The starting design is a 72-residue minibinder against a DUF86 domain-containing protein from Actinomycetes.

Target: MQRELLLIREMIDAATRIREVVGDLDADSLRADTLRLDSVLWNFTVLGEAASQIPDEVKERHPSVGWAQPTRLRNRIVRGYWSADVDILHAAAARDLPKLIDQLSAVLATYETGCGF

Starting binder: SLPERRLYSRFRNFAIKLLQFAERGSSISDDELISAMTEGFREKLGLSEDEATAIAREIHEEALREVERRRQ

Predicted structure:
Amino acid sequence: MQRELLLIREMIDAATRIREVVGDLDADSLRADTLRLDSVLWNFTVLGEAASQIPDEVKERHPSVGWAQPTRLRNRIVRGYWSADVDILHAAAARDLPKLIDQLSAVLATYETGCGF
Amino acid sequence: SLPERRLYSRFRNFAIKLLQFAERGSSISDDELISAMTEGFREKLGLSEDEATAIAREIHEEALREVERRRQ
Repeated sequence: MQRELLLIREMIDAATRIREVVGDLDADSLRADTLRLDSVLWNFTVLGEAASQIPDEVKERHPSVGWAQPTRLRNRIVRGYWSADVDILHAAAARDLPKLIDQLSAVLATYETGCGF
Repeated sequence: SLPERRLYSRFRNFAIKLLQFAERGSSISDDELISAMTEGFREKLGLSEDEATAIAREIHEEALREVERRRQ
């Protein structure tokens, strides 16, 4: 299996875990639940690290995917773990991650349809 | 205090995960991790730079020992 496909799968898995952990919580409820908040922070870190390792050639082939956003958020988290803006994290989970998962899933589908037999 | 112990524990647990992750080629260095924790302790507890750095280095050392222990 190609390395970039493993990275894309890792991104989907991390983003999916974030959405599961956040569930129906609003930002204030997430802020108060430090167990869930720490899980969200960690999985955004995993997501952003995987995104940073995607080769530039792959990113250029799929320019509609928001490759840079997860890495920027990961950098903010690592620098200020305990100062993390939970409103930003919650908004990313609720608004940005569903789009990212769909985009990444579409990229994977292009590779999987080439594996006919 | 309880809030301080909880903050220490949360930083320690995150540091352990980041150090395990760095073994797989993560982009964060030891110095970046220590600096990030130092900033967090300064902001949350109002510690001086020197005090926050000392705690951050202690956590970093504990996290390295825990990562090594987990390899077994």

The binder's first helix lies across the target, with Arg10 forming a salt bridge to target Asp38. Binder Phe14, Lys17, Leu18 and Phe21 gather around target Trp42, while binder Leu7 and Phe11 meet target Trp82. The binder's connecting loop hydrogen-bonds to target Glu49, and its second helix runs along the target loop carrying Trp82.

All structures and binding effects here are computed, not measured in a laboratory. Each round makes replacements in the template, the best design so far, and is compared with it.

## Round 1

Do F11M and A36S affect how the binder binds the target?

Prediction: They seem to, and binding improves. Met11 keeps the first helix in contact with target Trp82. On the second helix, Ser36 rests against target Arg79 as alanine did, but adds a hydrogen bond to the backbone of target Val78. Binder Leu18 also gains contact with that valine, and binder Glu32 forms a salt bridge with the arginine. A small hydroxyl plausibly suits this backbone, though the replacements share the credit. Both enter the template.

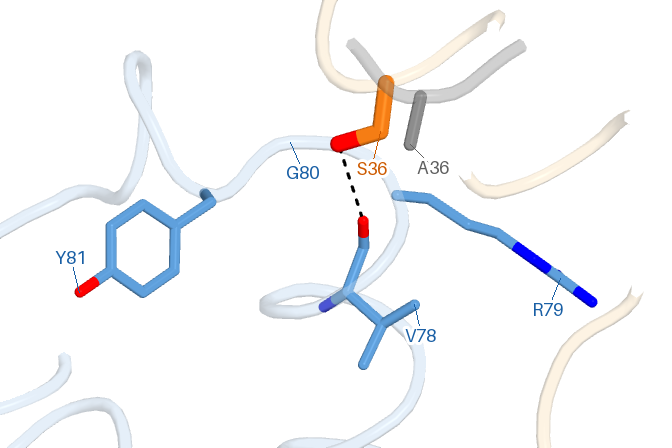
A36S near target Val78, Arg79, Gly80 and Tyr81, with the old side chain gray, the new one orange and target residues blue. Each close-up shows one of several predicted models, with close polar atoms joined by dashes; a bond that most other predictions lack is treated as absent in the text.

## Round 2

What's the binding verdict on R10Y with F14I?

Prediction: Unfavorable, with much weaker binding. The variant cannot be placed reliably on the target. Tyrosine lacks the charge that paired binder Arg10 with target Asp38, and isoleucine lacks the ring that binder Phe14 laid against target Trp42 and Tyr81. Either loss could matter.

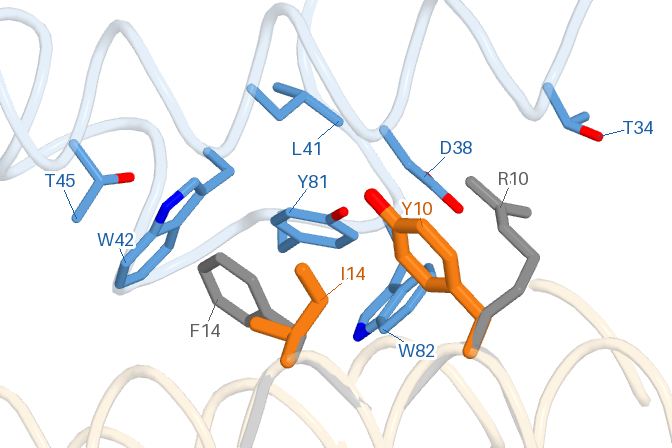
R10Y and F14I laid onto the earlier design's pose, near target Asp38, Trp42 and Tyr81.

## Round 3

Is the K17E, E32S variant expected to keep, gain or lose binding?

Prediction: Likely to lose a great deal. No dependable pose emerges. Binder Lys17 lay against target Trp42, where a long, positively charged side chain may suit the aromatic face better than glutamate does. Ser32, meanwhile, cannot form the salt bridge to target Arg79.

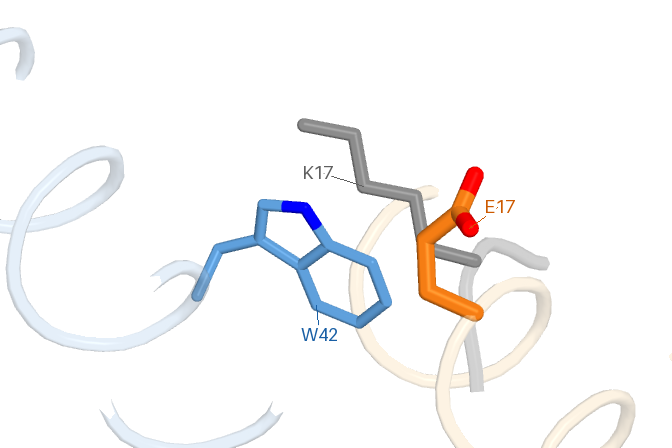
K17E beside target Trp42.

## Round 4

Do K17W and G40N make a difference?

Prediction: They seem to, and binding weakens sharply. The binder's position becomes uncertain. Tryptophan puts a bulky ring where lysine met target Trp42, and asparagine adds a side chain where the second helix only grazed target Trp82. Crowding is possible at either site.

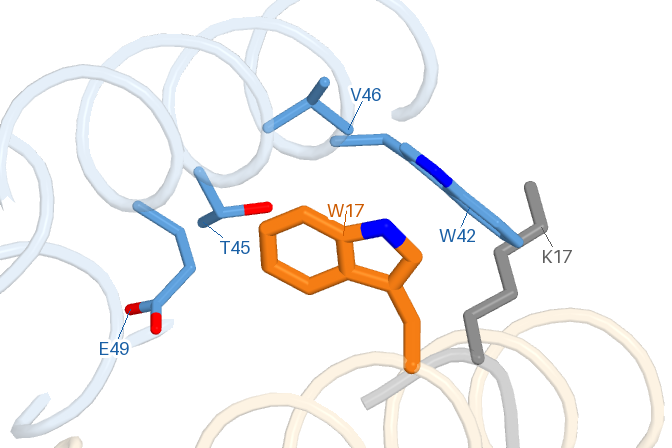
K17W near target Trp42, Thr45, Val46 and Glu49.

## Round 5

What's the verdict on K17L with S36A?

Prediction: Unfavorable, with weaker binding. There is no trustworthy pose to inspect. Leucine offers target Trp42 a hydrophobic surface without lysine's reach or charge, and alanine removes the hydroxyl available to bond with target Val78's backbone.

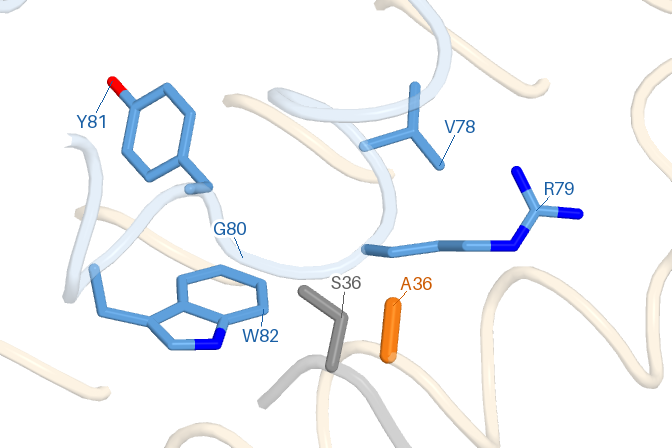
S36A near target Val78, Arg79 and Trp82.

## Round 6

Should S36D with K44R keep, gain or lose binding?

Prediction: Likely to lose binding. Binder Arg44 preserves lysine's contact and backbone hydrogen bond with target Trp82. Binder Asp36 touches target Val78 and Arg79, but serine's hydrogen bond is gone. That seems the likelier cause, since a charged aspartate cannot donate a hydrogen bond to a backbone carbonyl.

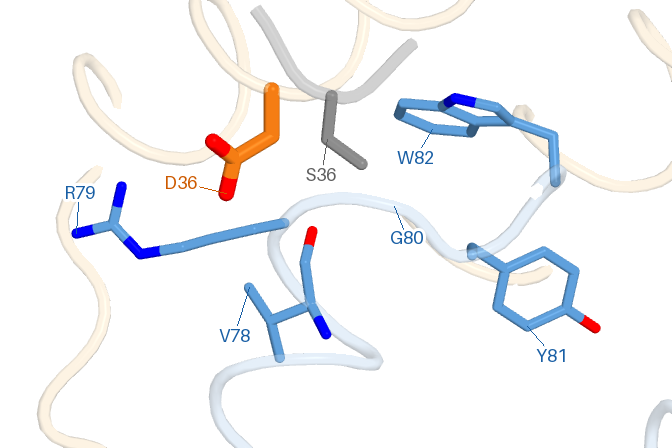
S36D near target Val78, Arg79 and Gly80.

## Round 7

Do F21M and S27D change how the binder binds?

Prediction: They seem to, and binding improves greatly. Binder Met21 keeps phenylalanine's contacts with target Trp42, Val46 and Glu49 and adds Thr45, suggesting that a flexible chain fits this helical surface better than a rigid ring. In the binder's loop, Ser27 had been hydrogen-bonding to target Arg74; Asp27 does so through a backbone bond, and its charge may also suit the arginine.

The gain comes even though binder Leu18 loses touch with target Val78 and binder Lys44 no longer lies against target Trp82. Both replacements join the template, their contributions unseparated.

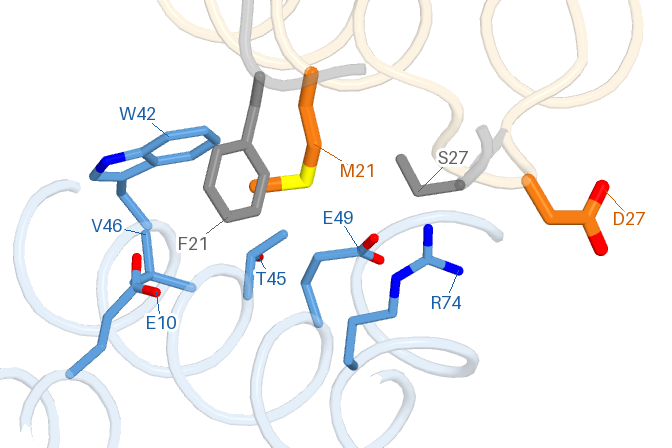
F21M and S27D near target Trp42, Thr45, Val46, Glu49 and Arg74.

## Round 8

How does binding fare with F14A and K17V?

Prediction: Unfavorably, becoming much weaker. No reliable arrangement is found. In the template, binder Phe14 nestles among target Leu41, Trp42, Ile77, Tyr81 and Trp82, a hydrophobic patch that alanine is too small to cover. Valine also shortens the neighboring side chain that meets target Trp42.

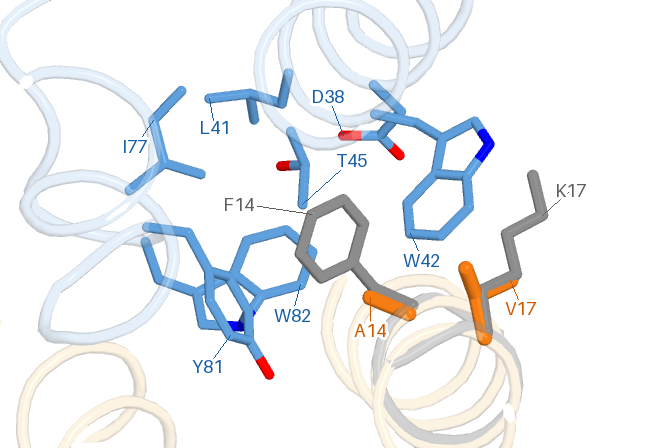
F14A and K17V laid onto the earlier design's pose, near target Leu41, Trp42, Ile77 and Tyr81.

## Round 9

Is the I16V, L45M variant expected to keep, gain or lose binding?

Prediction: Likely to keep it about the same. These conservative replacements, one on each binder helix, make no lasting contact with the target before or after. Binder Lys44 settles against target Trp82 again, without evident benefit. The template stays as it is.

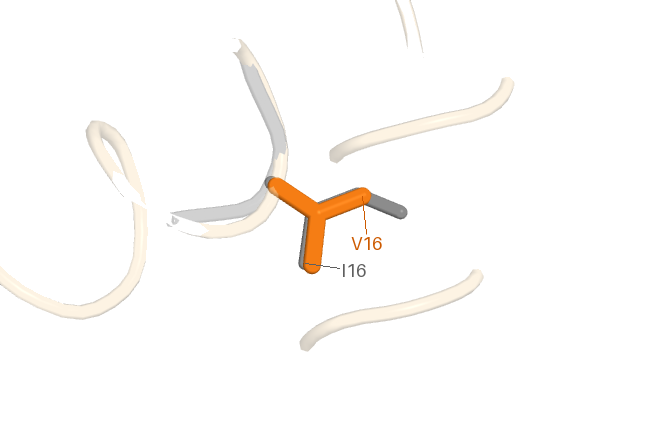
I16V, with no target residue close enough to be drawn.

## Round 10

Do R10L and E39H affect binding?

Prediction: They seem to, and it weakens greatly. The modelled placement is unreliable. Binder Arg10 touched target Thr34, Asp38 and Trp82, and leucine cannot reproduce its salt bridge to the aspartate. Binder Glu39 only brushed target Ser83, so the arginine is the stronger suspect.

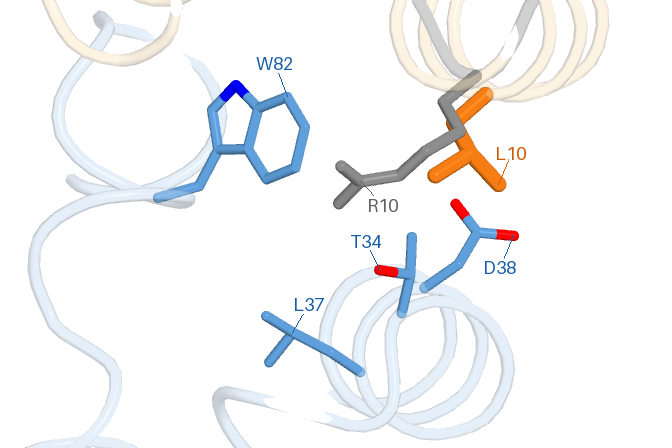
R10L near target Thr34, Leu37, Asp38 and Trp82.

## Round 11

What's the binding verdict on M11T with K17V?

Prediction: Unfavorable, with far weaker binding. The pose is left unresolved. Binder Met11 reached target Trp82, and binder Lys17 reached target Trp42. Both long side chains become short, branched ones that may not span the gap to those rings.

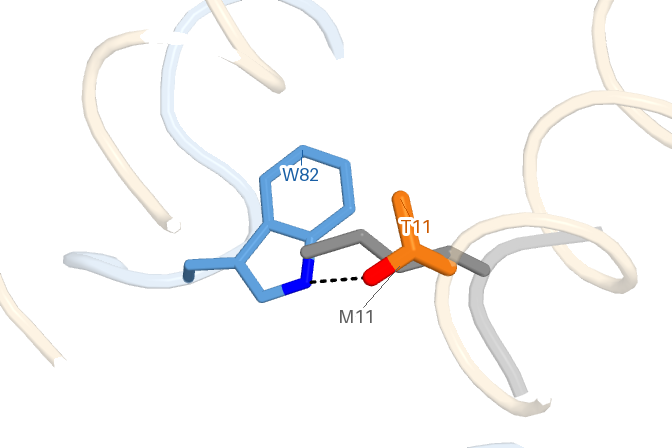
M11T beside target Trp82.

## Round 12

Should R6E, L19I, E32L and L45M together keep, gain or lose binding?

Prediction: Likely to gain binding. Binder position 32 trades its salt bridge with target Arg79 for leucine's contact with both Val78 and Arg79, perhaps covering the valine and the arginine's hydrocarbon stem. Binder Met37 gains contact with target Trp82, while binder Asp27 loses its bond to target Arg74.

The other replaced positions have no persistent target contact, which makes E32L the most direct explanation, though it is not tested alone. All four are carried forward.

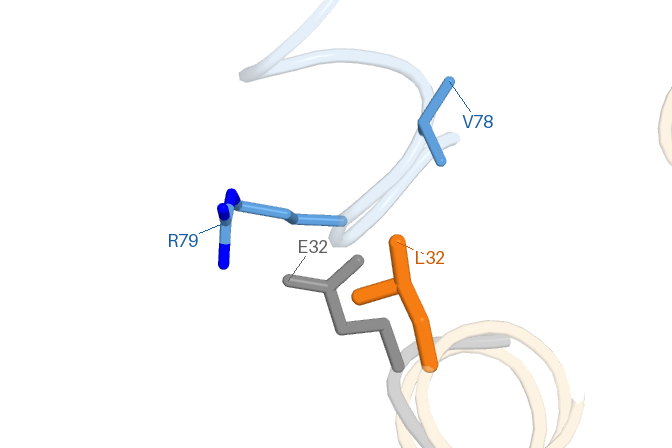
E32L beside target Val78 and Arg79.

## Round 13

Do R10A, M11L, K17V and G40N alter binding?

Prediction: They seem to, and it weakens severely. No convincing pose remains. The binder loses the charge facing target Asp38, shortens its reach toward target Trp42, and reshapes the side chains at 11 and 40 beside target Trp82. The effects cannot be told apart.

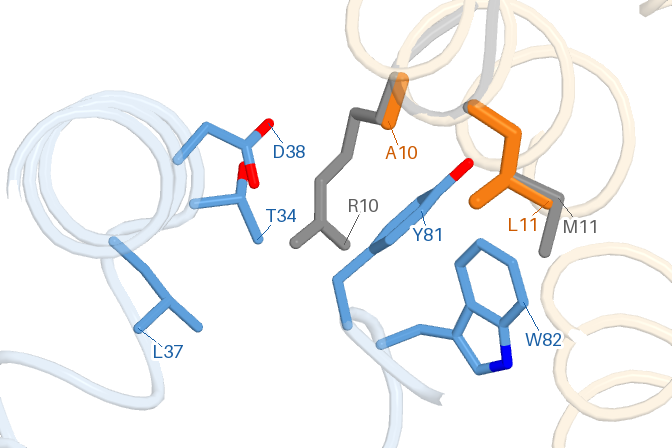
R10A and M11L laid onto the earlier design's pose, near target Thr34, Asp38 and Trp82.

## Round 14

What's the verdict on R10Q with S26N?

Prediction: Unfavorable, with much weaker binding. Where the binder sits is unclear. Glutamine is polar but uncharged, so it cannot form a salt bridge with target Asp38. Binder Ser26 hydrogen-bonded to target Glu49 and Arg74, an arrangement the larger asparagine may not match.

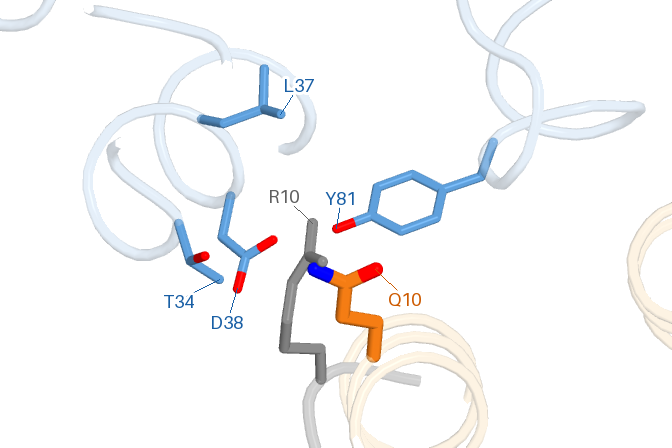
R10Q near target Thr34, Leu37, Asp38 and Tyr81.

## Round 15

Is the M21Y, D27E variant likely to keep, gain or lose binding?

Prediction: Likely to lose much of it. Binder Tyr21 gains a hydrogen bond to target Glu10, and binder Arg24 forms a salt bridge there too. But position 21 loses target Thr45, binder Phe14 loses target Leu41 and Ile77, and binder Ser36 loses its bond to target Gly80's backbone.

Binder Glu27, like the aspartate, merely skims target Arg74. The ring at 21 may therefore shift the binder, giving up close packing for polar contacts at the edge.

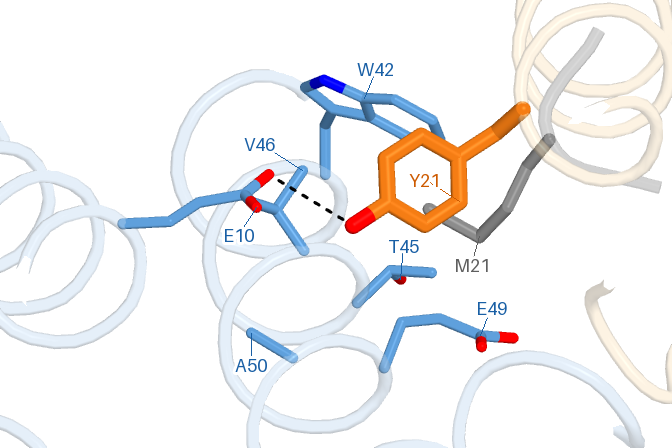
M21Y near target Glu10, Trp42, Thr45, Val46 and Glu49.

## Round 16

Do M11K and E39D affect how the binder binds?

Prediction: They seem to, and binding drops steeply. The complex cannot be modelled with confidence. Lysine brings a charge where binder Met11 offered target Trp82 a nonpolar surface, and it may be costly to bury. E39D shortens a side chain that hardly reached the same ring.

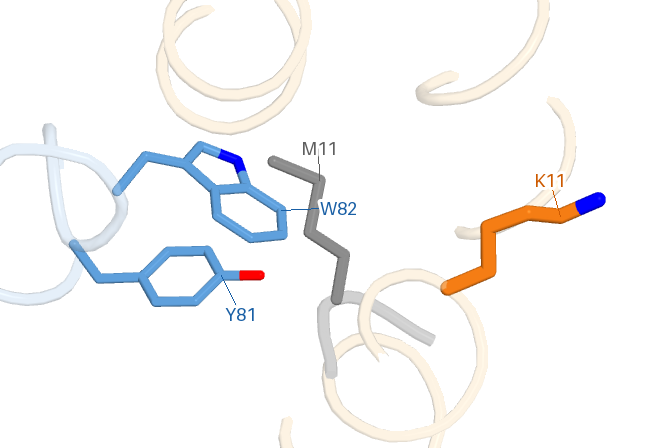
M11K near target Tyr81 and Trp82.

## Round 17

What's the binding verdict on S26I with I28Y?

Prediction: Unfavorable, with far weaker binding. Binder Ile26 touches target Glu49 but cannot make serine's hydrogen bonds to it and Arg74. Binder Tyr28 loses isoleucine's contact with that arginine.

Although binder Arg10 regains target Trp82, binder Phe14 slips from target Leu41 and Ile77, and binder Ser36 loses its bond to target Arg79's backbone. The binder's loop apparently helps seat both helices.

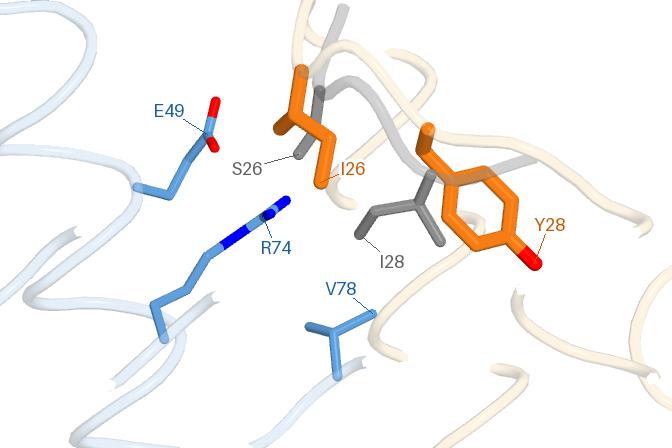
S26I and I28Y near target Glu49, Arg74 and Val78.

## Round 18

Should F14R with S36A keep, gain or lose binding?

Prediction: Likely to lose heavily. Binder Arg14 still meets target Leu41, Trp42 and Tyr81, but misses Ile77 and brings charge into a hydrophobic patch. Binder Ala36 retains only target Arg79 as a neighbor, losing serine's bonds to the backbone of target Val78, Arg79 and Gly80 and its hold on Trp82. Either change could account for the decline.

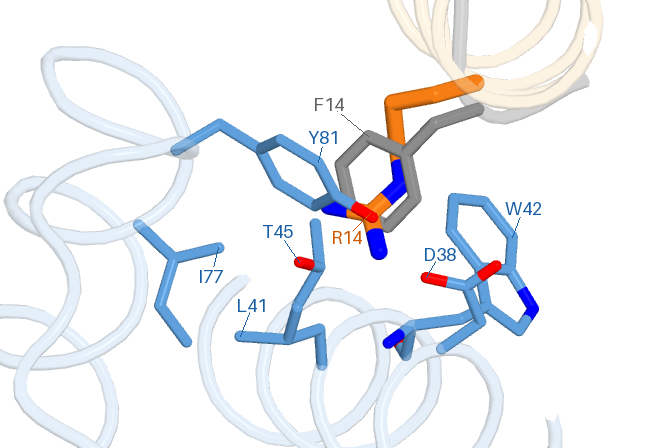
F14R near target Leu41, Trp42, Ile77 and Tyr81.

## What the predictions favor

The best design comes from round 12 and carries R6E, F11M, L19I, F21M, S27D, E32L, A36S and L45M. Its interface is modelled with confidence, and it is predicted to bind far better than the start.

Final binder: SLPERELYSRMRNFAIKLIQMAERGSDISDDLLISSMTEGFREKMGLSEDEATAIAREIHEEALREVERRRQ

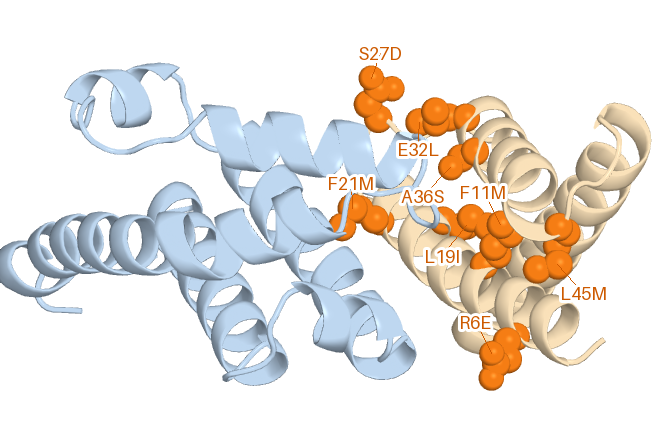
The final complex, with the target pale blue, the binder pale orange and side chains that differ from the start as orange spheres.

Because replacements always come in groups, each preference is an inference. On the binder's first helix, the predictions favor Arg10 opposite target Asp38, Phe14 among target Leu41, Trp42, Ile77 and Tyr81, and the long Lys17 across target Trp42. Every variant that replaces one of these fares worse. Flexible, nonpolar methionine is favored at binder position 11, against target Trp82, and at 21, against target Trp42, Thr45 and Val46.

In the binder's loop, the predictions favor a small hydrogen-bonding Ser26 between target Glu49 and Arg74, with Ile28 against the arginine. On the second helix, they favor hydrophobic Leu32 over target Val78 and Arg79, and Ser36 bonding to the target backbone from Val78 to Gly80. Binder Met37 and Lys44 help enclose target Trp82.

The predictions argue against removing the charge at binder position 10, shrinking or charging 11 or 14, placing a ring at 21, and giving up the hydroxyl at 26 or 36. New polar contacts at the rim do not appear to repay a loss of packing at the center.